# Reading a nanobody interface, one replacement at a time

The target is a DNA-binding protein from Ruthenibacterium; the sequence shown may be only one domain of it. The binder is a nanobody of 125 residues, and both chains are numbered sequentially as shown.

Target sequence: MELTSGQARYLLAVYHLGLGARGVRCADIARMLDVTRPSVVKMLSFFSQRCLIARERYGKVYLTDTGCLLARCYARRLEKVERMLAAELALTREEAQLAACALLDVLPERCFTQGEVPSA

Starting nanobody: QVQLVESGGGVVQTGDSLMLSCTVSGHTSRNALLGWFRQTPRKQREFVAAIFRIVDIAIYGNSVKGRFTVSRDNAKNMVYLRMNSLKPEDTAVYFCAVFLGLLYPRLEPSEVDYWGQGTQVTVSS

Backbone model:
């Protein structure tokens, strides 16, 4: 399964917030990403249809096992590109992360598939 | 630039509580994590706890989960670490830390953007 850079940002937000919370609220995702709650709801429906998230009580969501694997895969891809950009272009951490995120959609998949943990 | 100044360290007894404070001066990103590491002599810095700047979610290291609480007060530019049920193993220099602009979770010392100077906590038997 391939996500756009925008979709990957949402999946990573759920993963990141989930490190500190058993279930992740829509409001917290919206605040973290600086997007509207309807935009989050739409994206969570997309992930739910693809079995990447599951719903918990009181409007919270969590990543399925498949969702976690995919999130870790995108996190590793992002880290690889970020480190390369920061090293070669002397970018700040934030600049390199933004640039790396933008490149995920345009880099050939072969850049990322060698040696990866199985993608969903 | 960001400057971090810790306070509240000291010598306490096993079972005591102690609260560390950190003043966070300067601009942090929306996605910043504010938190704490600790270091004993001859060892690498260990992640203790962090809290997101923009949401009320905290992450804890396994050795302190259930005993320590990290919190923040953005209006006062403060991050806190409340340490309960202290053990001799908690003896260390505690460092305030800031991670800027993280899109994915890497809670390692090499990923910290700004460090404080550290404050000593010593827990006597």
């Amino acid at each position: 399964m391939e996500l756009t850079s925008g979709q990957a940002r949402y999946l990573l937000a759920v993963y990141h917030l989930g490190l500190g919370a058993r279930g992740v609220r829509c409001a917290d995702i919206a605040r973290m990403l600086d997007v509207t709650r309807p935009s989050v709801v739409k994206m969570l429906s997309f992930f739910s249809q693809r079995c990447l998230i599951a719903r918990e009580r009181y409007g919270k969501v969590y990543l399925t096992d498949t969702g976690c694997l995919l999130a870790r895969c995108y996190a590793r891809r992002l880290e690889k590109v970020e480190r390369m950009l920061a090293a070669e272009l002397a970018l700040t951490r934030e600049e390199a992360q933004l640039a790396a995120c933008a490149l995920l959609d345009v880099l050939p998949e072969r850049c990322f598939t060698q040696g990866e943990v199985p993608s969903a | 630039q960001v400057q971090l100044v810790e306070s509240g360290g000291g010598v306490v007894q096993t079972g005591d509580s102690l609260m560390l404070s950190c003043t966070v001066s300067g601009h942090t990103s929306r996605n910043a994590l504010l938190g704490w590491f600790r270091q004993t002599p001859r060892k690498q810095r260990e992640f203790v706890a962090a809290i997101f700047r923009i949401v009320d979610i905290a992450i804890y290291g396994n050795s302190v989960k259930g005993r320590f609480t990290v919190s923040r007060d953005n209006a006062k530019n403060m991050v806190y670490l409340r340490m309960n049920s202290l053990k001799p193993e908690d003896t260390a220099v505690y460092f305030c830390a800031v991670f800027l602009g993280l899109l994915y979770p890497r809670l390692e010392p090499s990923e910290v953007d700004y460090w404080g100077q550290g404050t000593q906590v010593t827990v006597s038997s």

All structures and outcomes here are computed, not measured, so whether any design really binds is unknown.

The nanobody sits on a mostly helical surface of the target. Greasy target residues (Leu12, Leu17, Leu19, Met32, Ala75, Leu78) lie beside polar and charged ones (His16, Asp28, Arg31, Asp34, Arg93, Glu94, Gln97). In the starting model, the binder's first loop (CDR1) places Arg30 and Asn31 near Arg31, Met32 and Asp34. The second (CDR2) lays Phe52, Ile54, Val55, Ile57 and Ile59 across the patch from His16 to Met32. The third (CDR3) brings Gly101, Leu103, Tyr104 and Pro105 to the helices, while Glu111 and Asp113 pair with target arginines.

Each step tests replacements on the best design so far, the baseline.

## Step 1

What consequence do leucine 33 to isoleucine (CDR1) and glycine 101 to methionine (CDR3), made together, have for binding?

None to speak of: predicted binding is about the same, and the baseline stays. Leu33 only grazes the target's His16, and Ile33 loses even that. Gly101 gives a backbone hydrogen bond to Gln97, whereas Met101 makes only slight contact there. Asn31 also leaves Met32. The contacts alone would suggest a loss, so they don't explain the level result.

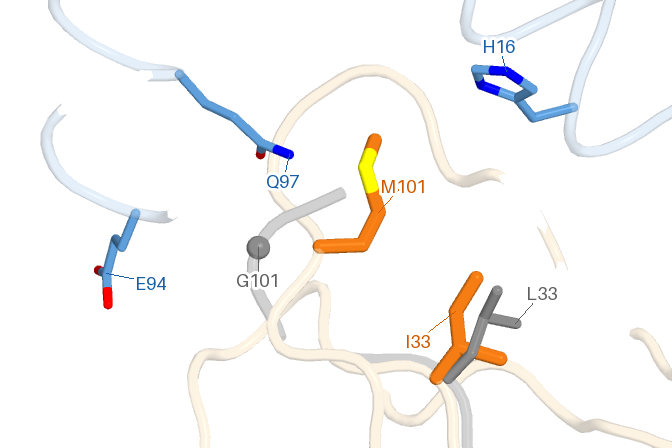
Close-up of leucine 33 to isoleucine and glycine 101 to methionine, with the old side chains gray, the new ones orange and the target's His16, Glu94 and Gln97 blue. These views use one predicted model apiece and draw its polar contacts as dashes; some don't hold up in repeat predictions, and the text doesn't count them.

## Step 2

Is the variant with leucine 33 to phenylalanine worth synthesizing if the goal is tighter binding?

Probably not; predicted binding looks about the same, and the baseline stands. Phe33 loses the light touch on His16 and finds no steady partner on the target. Asn31 again leaves Met32, while the backbone of Leu102 gains a hydrogen bond to Gln97. An aromatic ring brings little if it meets no target surface, which is a plausible reading here.

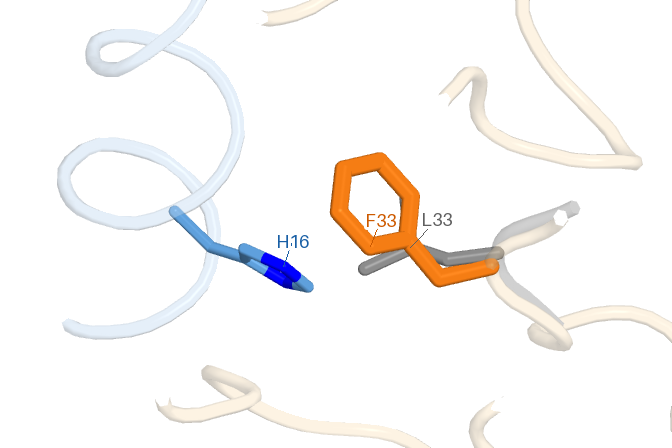
Close-up of leucine 33 to phenylalanine, with the target's His16.

## Step 3

Suppose we drop the pair isoleucine 54 to valine (CDR2) and glycine 101 to alanine (CDR3) from the panel. Do we miss a better binder?

No, it is predicted to bind about the same, so the baseline is kept. Ile54 lies against the target's Arg31 and Met32; the shorter Val54 keeps only Met32. Ala101 retains the backbone hydrogen bond to Gln97 and adds a little side-chain contact with it. Tyr104 also gains a hydrogen bond to Glu79. Both replacements are small and stay nonpolar, which probably explains the modest effect.

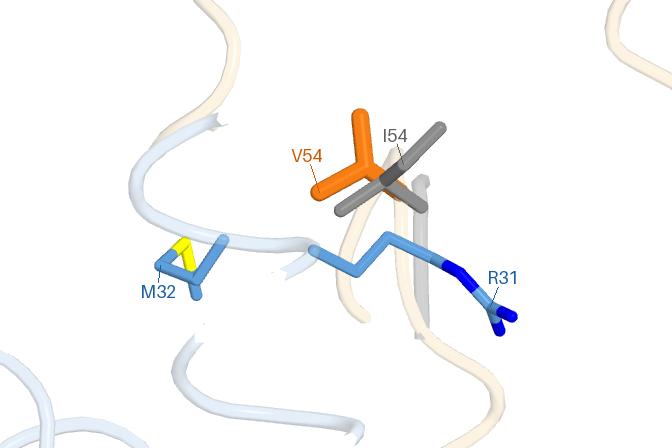
Close-up of isoleucine 54 to valine, with the target's Arg31 and Met32.

## Step 4

Would phenylalanine 52 to isoleucine (CDR2), glycine 101 to lysine, leucine 103 to phenylalanine and tyrosine 104 to glutamine (all CDR3) together hurt the binder's grip?

No, binding is predicted to hold roughly steady, though without a gain; the baseline remains. Phe103 reaches far more of the target than Leu103 did, from Arg9 and Leu12 to Leu78 and Cys101. Lys101 pairs with Glu82 but sits close to Arg93, which carries the same charge. Gln104 trades Ala75 for His16. Against this, Ile52 merely brushes His16 and Leu17, where Phe52 also covered Met32. Gains and losses may offset each other, but the set cannot say which matters most.

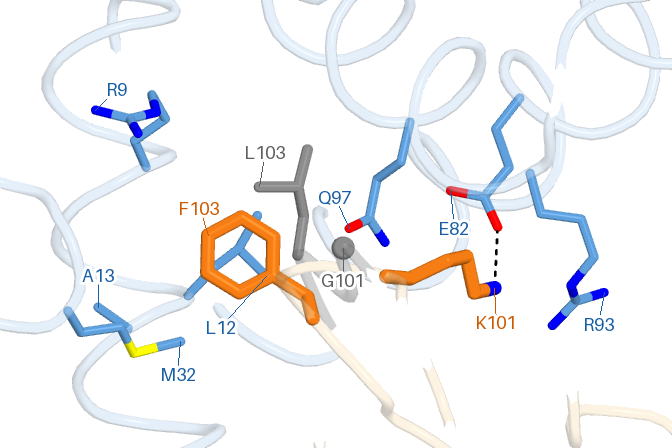
Close-up of leucine 103 to phenylalanine and glycine 101 to lysine, with the target's Arg9, Leu12, Ala13, Met32, Glu82, Arg93 and Gln97.

## Step 5

What consequence do phenylalanine 52 to leucine, isoleucine 59 to proline (both CDR2), leucine 100 to proline and arginine 106 to tryptophan (both CDR3) have for binding?

It becomes far weaker, by prediction, and the baseline is unchanged. Before, Phe52 covers His16, Leu17 and Met32, Ile59 rests on Leu19, Leu100 grazes Arg93, and Arg106 has no steady contact. Afterwards the model gives no placement reliable enough to read. Two new prolines, which restrict the backbone, may contribute, but nothing here separates the four replacements.

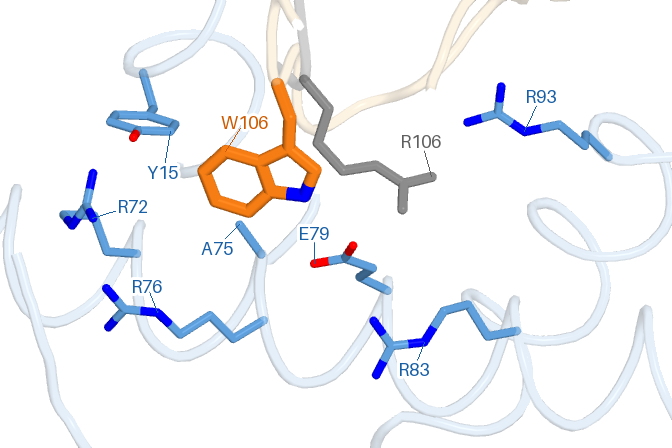
Close-up of arginine 106 to tryptophan, with the target's Tyr15, Arg72, Ala75, Arg76, Glu79, Arg83 and Arg93.

## Step 6

Is the variant with arginine 30 to isoleucine (CDR1) and phenylalanine 52 to valine (CDR2) worth synthesizing for tighter binding?

No, it is predicted to bind far worse, and the baseline holds. The Arg30 side chain hydrogen-bonds to the backbone of the target's Arg31 and lies against Asp34; isoleucine can offer neither that bond nor a positive charge. Val52 is also much smaller than the phenylalanine it replaces. Either loss could matter, but the new placement is too uncertain to show which.

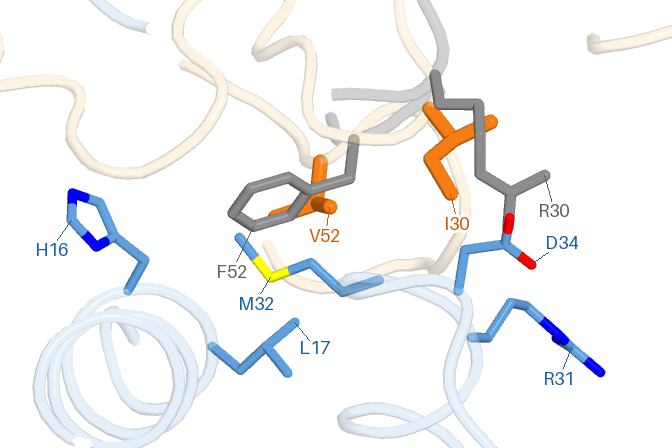
Close-up of arginine 30 to isoleucine and phenylalanine 52 to valine, with the target's His16, Leu17, Arg31, Met32 and Asp34.

## Step 7

Suppose we drop leucine 103 to valine and tyrosine 104 to tryptophan, neighbors in CDR3. Do we miss a better binder?

Yes, keep the pair: predicted binding improves, and this double variant becomes the baseline. Val103 exchanges Leu78 for Leu12 and Ala75, still greasy company for a greasy side chain. Trp104 gives up Ala75 and only lightly meets Tyr15 and His16. Elsewhere, Asn31 now lies on His16 and bonds to it through its backbone, and Arg30 reaches the backbone of Met32. The improved fit of CDR1 may help; the credit can't be divided between the two replacements.

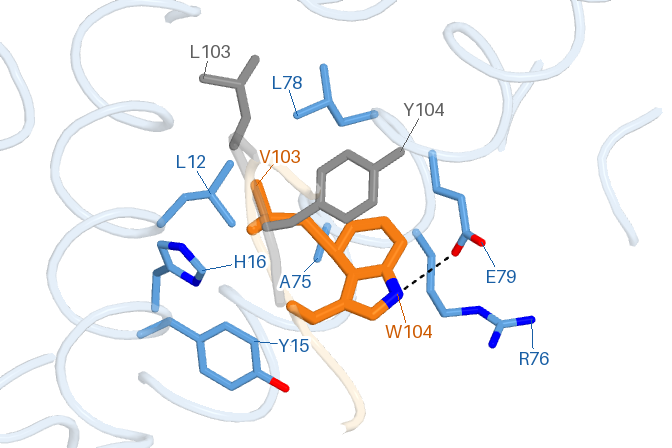
Close-up of leucine 103 to valine and tyrosine 104 to tryptophan, with the target's Leu12, Tyr15, His16, Ala75, Arg76, Leu78 and Glu79.

## Step 8

Would isoleucine 54 to tyrosine (CDR2) and leucine 100 to tyrosine (CDR3) hurt the binder's grip?

Yes, predicted binding is far weaker, so the baseline stays. Tyr54 still lies on Arg31, but Tyr100 loses the backbone hydrogen bond to Gln97 that Leu100 had and only skims Arg93, Glu94 and Gln97. Asn31 lets go of His16. Two bulkier side chains may disturb the fit, although new contacts from Val55, Ile57 and Gly101 show that the surfaces still meet.

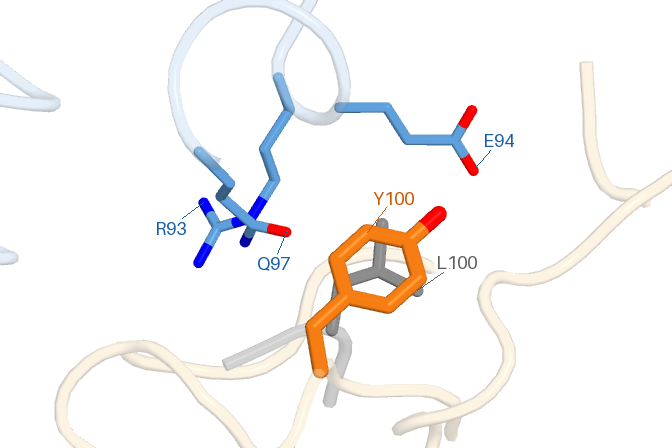
Close-up of leucine 100 to tyrosine, with the target's Arg93, Glu94 and Gln97.

## Step 9

What consequence do isoleucine 54 to aspartate and isoleucine 59 to tyrosine, both in CDR2, have for binding?

It becomes weaker, according to the prediction, and the baseline is kept. Asp54 only skims Arg31, despite their opposite charges, and gives up a greasy side chain. Tyr59 looks good by itself: it stays on Leu19, adds Gly20 and hydrogen-bonds to the backbone of His16. Yet the whole binder shifts, and Asn31 loses His16. The polar Asp54 is a reasonable suspect, not a proven one.

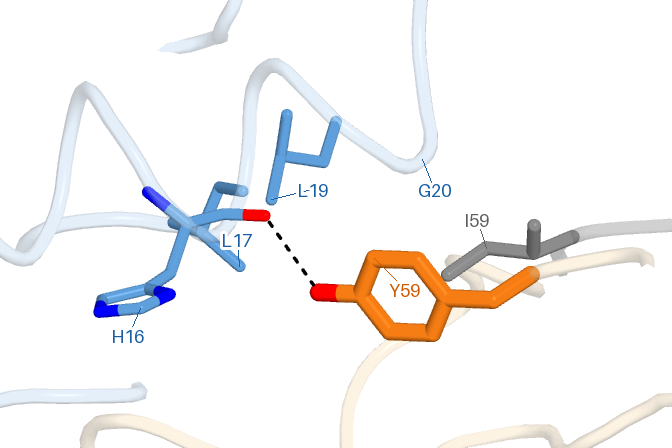
Close-up of isoleucine 59 to tyrosine, with the target's His16, Leu17, Leu19 and Gly20.

## Step 10

Is the variant with threonine 28 to isoleucine, serine 29 to methionine (both CDR1), phenylalanine 52 to proline and isoleucine 54 to methionine (both CDR2) worth synthesizing?

No, it is predicted to bind far worse; the baseline stands. Pro52 has no steady contact where Phe52 covered His16, Leu17 and Met32. Met54 only skims Arg31, Met29 stays on Glu94 as Ser29 did, and Ile28 loses a faint touch there. The binder shifts as well. Losing the large aromatic at 52 is the most visible change, but four replacements came together.

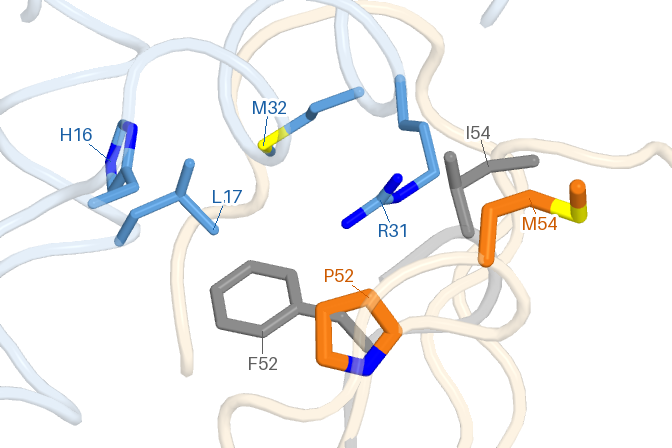
Close-up of phenylalanine 52 to proline and isoleucine 54 to methionine, with the target's His16, Leu17, Arg31 and Met32.

## Step 11

Suppose we drop serine 29 to arginine (CDR1), phenylalanine 52 to tyrosine, valine 55 to alanine (both CDR2) and aspartate 113 to glutamate (CDR3). Do we miss a better binder?

No, drop the set: predicted binding is far weaker, and the baseline remains. In it, Ser29 meets Glu94, Phe52 spans His16, Leu17 and Met32, Val55 rests on Asp28 and Arg31, and Asp113 forms a salt bridge with Arg93. The variant has no dependable placement, so its contacts can't be compared. Even replacements that keep aromaticity (Tyr52) or charge (Glu113) did not rescue the set.

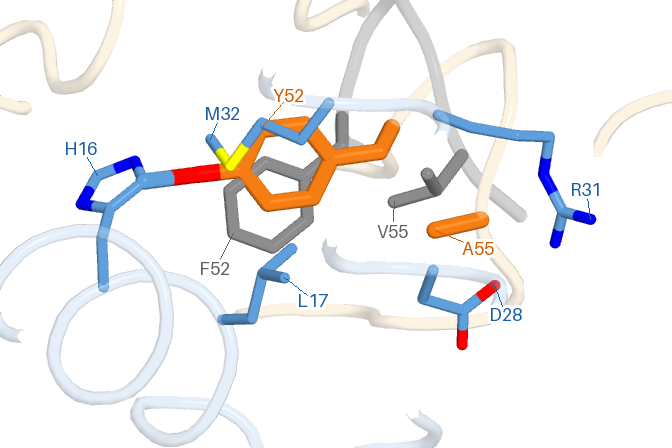
Close-up of phenylalanine 52 to tyrosine and valine 55 to alanine, with the target's His16, Leu17, Asp28, Arg31 and Met32.

## Step 12

Would tryptophan 104 to threonine, in CDR3, hurt the binder's grip?

No, it is predicted to improve it, and Thr104 joins the baseline. Trp104 only lightly met Tyr15 and His16, so little seems lost with its bulk. Thr104 forms a backbone hydrogen bond to His16, and Leu107 now reaches Leu19. Asn31 no longer lies on His16, and Ile57 leaves Leu17. As a single replacement, this shows threonine favored over tryptophan here.

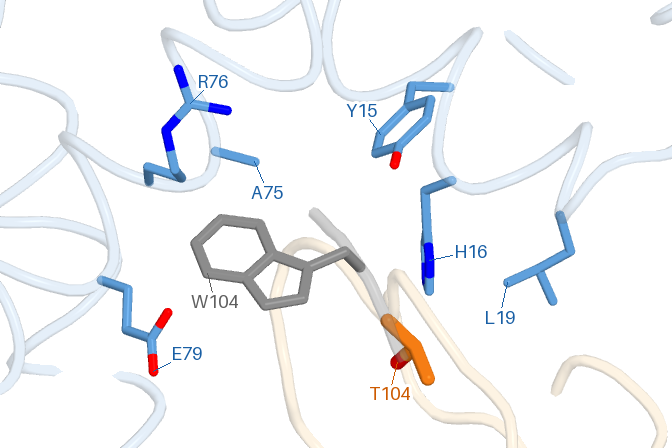
Close-up of tryptophan 104 to threonine, with the target's Tyr15, His16, Leu19, Ala75, Arg76 and Glu79.

## Step 13

What consequence do leucine 33 to valine (CDR1), valine 55 to threonine (CDR2), glycine 101 to leucine and leucine 102 to tyrosine (both CDR3) have for binding?

It becomes far weaker in the prediction; the baseline is kept. Thr55 keeps Asp28 but loses Arg31. Tyr102 keeps Gln97 but loses Leu78, and Leu101 settles on His16. Val33 loses its faint contacts with His16 and Leu19. Further off, His27 drops its hydrogen bond to Glu94 and Asn31 its backbone bond to His16. Added bulk at 101 and 102 may crowd CDR3, but the culprit is not isolated.

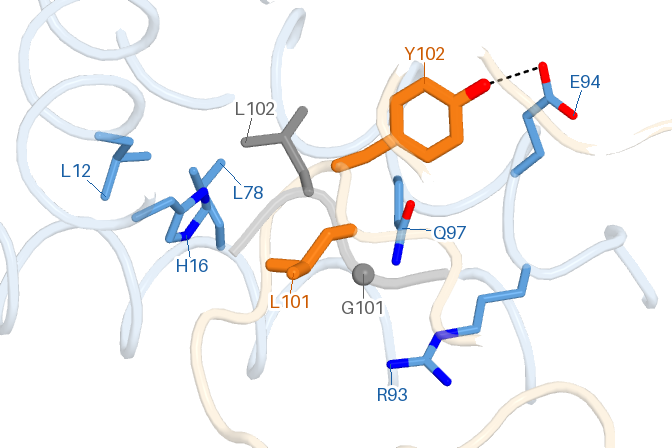
Close-up of leucine 102 to tyrosine and glycine 101 to leucine, with the target's Leu12, His16, Leu78, Arg93, Glu94 and Gln97.

## Step 14

Is the variant with arginine 30 to serine, asparagine 31 to glycine (both CDR1), isoleucine 54 to glycine (CDR2) and arginine 106 to serine (CDR3) worth synthesizing?

No, predicted binding is far worse, and the baseline stays. Ser30 can still hydrogen-bond, now to the backbone of Met32, but loses Asp34. Gly31 keeps the backbone bond to His16. Gly54 has no side chain to cover Met32 and barely meets Arg31. Position 106 has no steady contact either way. The shared theme is lost side-chain surface, a likely but unseparated cause.

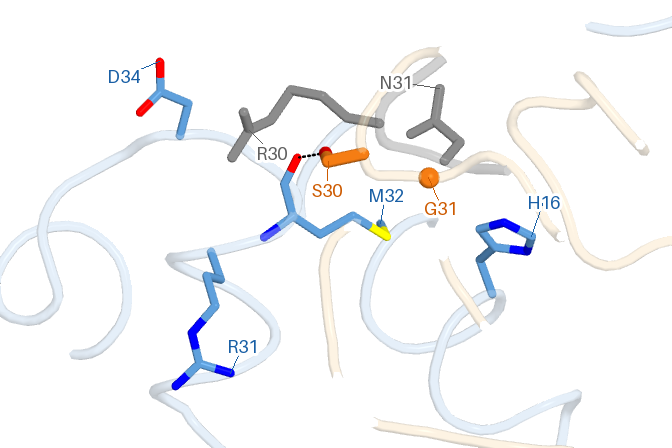
Close-up of arginine 30 to serine and asparagine 31 to glycine, with the target's His16, Arg31, Met32 and Asp34.

## Step 15

Suppose we drop leucine 102 to phenylalanine, in CDR3. Do we miss a better binder?

No, it is predicted to bind worse, and the baseline holds. Leu102 rests on Leu78 and Gln97. Phe102 keeps Leu78 and adds Leu12 and His16, but Thr104 loses its backbone hydrogen bond to His16 and Leu107 leaves Leu19. The larger ring probably gains its contacts at its neighbors' expense. This replacement was made alone, so the loss belongs to it.

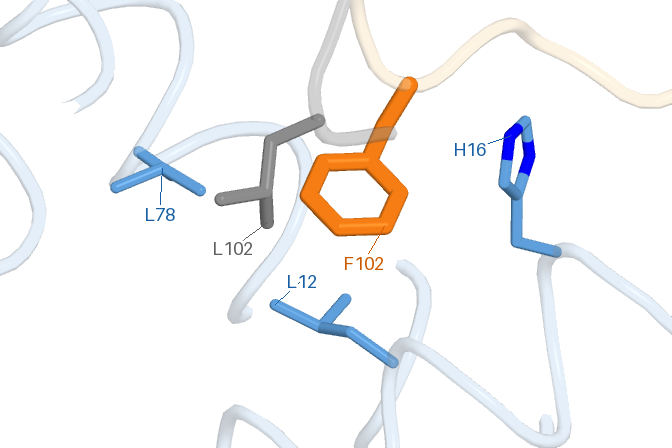
Close-up of leucine 102 to phenylalanine, the old binder laid onto the new pose, with the target's Leu12, His16 and Leu78.

## Step 16

Would arginine 30 to leucine, in CDR1, hurt the binder's grip?

Yes, predicted binding weakens, so the baseline is unchanged. Arg30 hydrogen-bonds to the backbone of Arg31 and lies against the acidic Asp34. Leu30 merely touches Arg31, Met32 and Asp34, having neither charge nor a hydrogen-bonding group, which likely accounts for the loss. Again a single replacement carries the result.

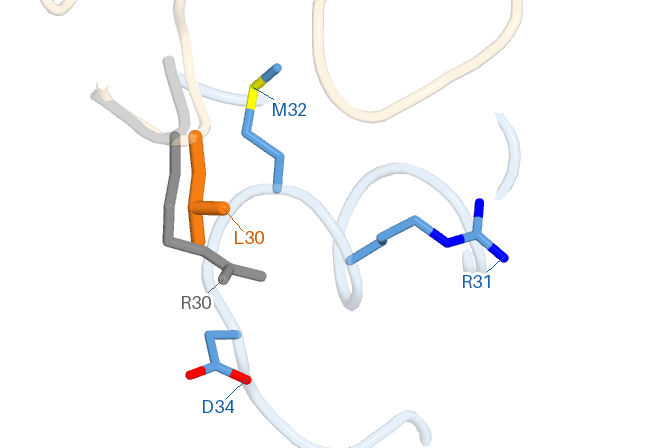
Close-up of arginine 30 to leucine, with the target's Arg31, Met32 and Asp34.

## Step 17

What consequence do threonine 28 to isoleucine, leucine 33 to valine (both CDR1), isoleucine 54 to valine (CDR2) and leucine 100 to glycine (CDR3) have for binding?

It becomes stronger, by prediction, and all four join the baseline. Val54 stays on Met32 and gives a backbone hydrogen bond to Arg31. Gly100 gives one to Gln97, where Leu100 had only a faint touch. Asn31 returns to His16. Ile28 has no steady contact, and Val33 touches as lightly as Leu33 did. Smaller side chains may let the loops sit closer, but the four are not separated.

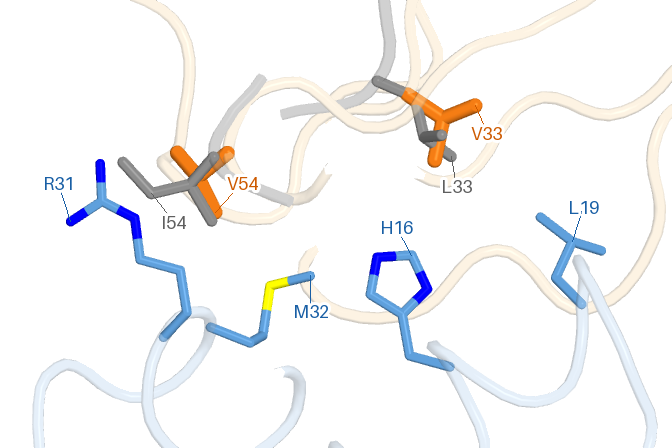
Close-up of isoleucine 54 to valine and leucine 33 to valine, with the target's His16, Leu19, Arg31 and Met32.

## The overall best

The design from step 17 is the overall best, predicted to bind far better than the starting nanobody.

Final nanobody: QVQLVESGGGVVQTGDSLMLSCTVSGHISRNAVLGWFRQTPRKQREFVAAIFRVVDIAIYGNSVKGRFTVSRDNAKNMVYLRMNSLKPEDTAVYFCAVFGGLVTPRLEPSEVDYWGQGTQVTVSS

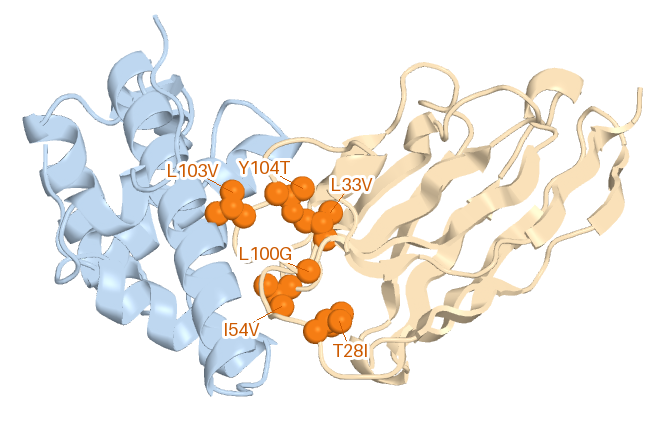
The whole final complex, target pale blue and binder pale orange, with the side chains that differ from the start as orange spheres.

## What this target wants from a binder

The predictions favor a positively charged, hydrogen-bonding side chain at binder position 30, beside the target's Arg31 and Asp34; leucine alone weakens binding there. At 102 they favor leucine, against Leu78 and Gln97, over the larger phenylalanine. At 104, threonine beats tryptophan.

Other lessons are less certain. Phe52 spans His16, Leu17, Leu19 and Met32 in the final model, and no set that replaced it did better, though it was never tested alone. Position 54 seems to suit a compact, greasy side chain: valine appears in a level set and a winning one, while tyrosine, aspartate, methionine and glycine appear only in losing sets. Val103 suits the greasy pocket of Leu12, Tyr15 and Ala75, and Gly100 lets the backbone meet Gln97, but both arrived with companions. Val55 on Asp28 and Arg31, and the acidic Asp113 opposite Arg93, are best left alone until tested singly.

What to avoid, then, is losing the charge at 30, adding bulk at 102, and, more tentatively, putting proline or polar groups into the greasy stretch of CDR2. A new contact is no guarantee: several variants gained some and were still predicted to bind worse.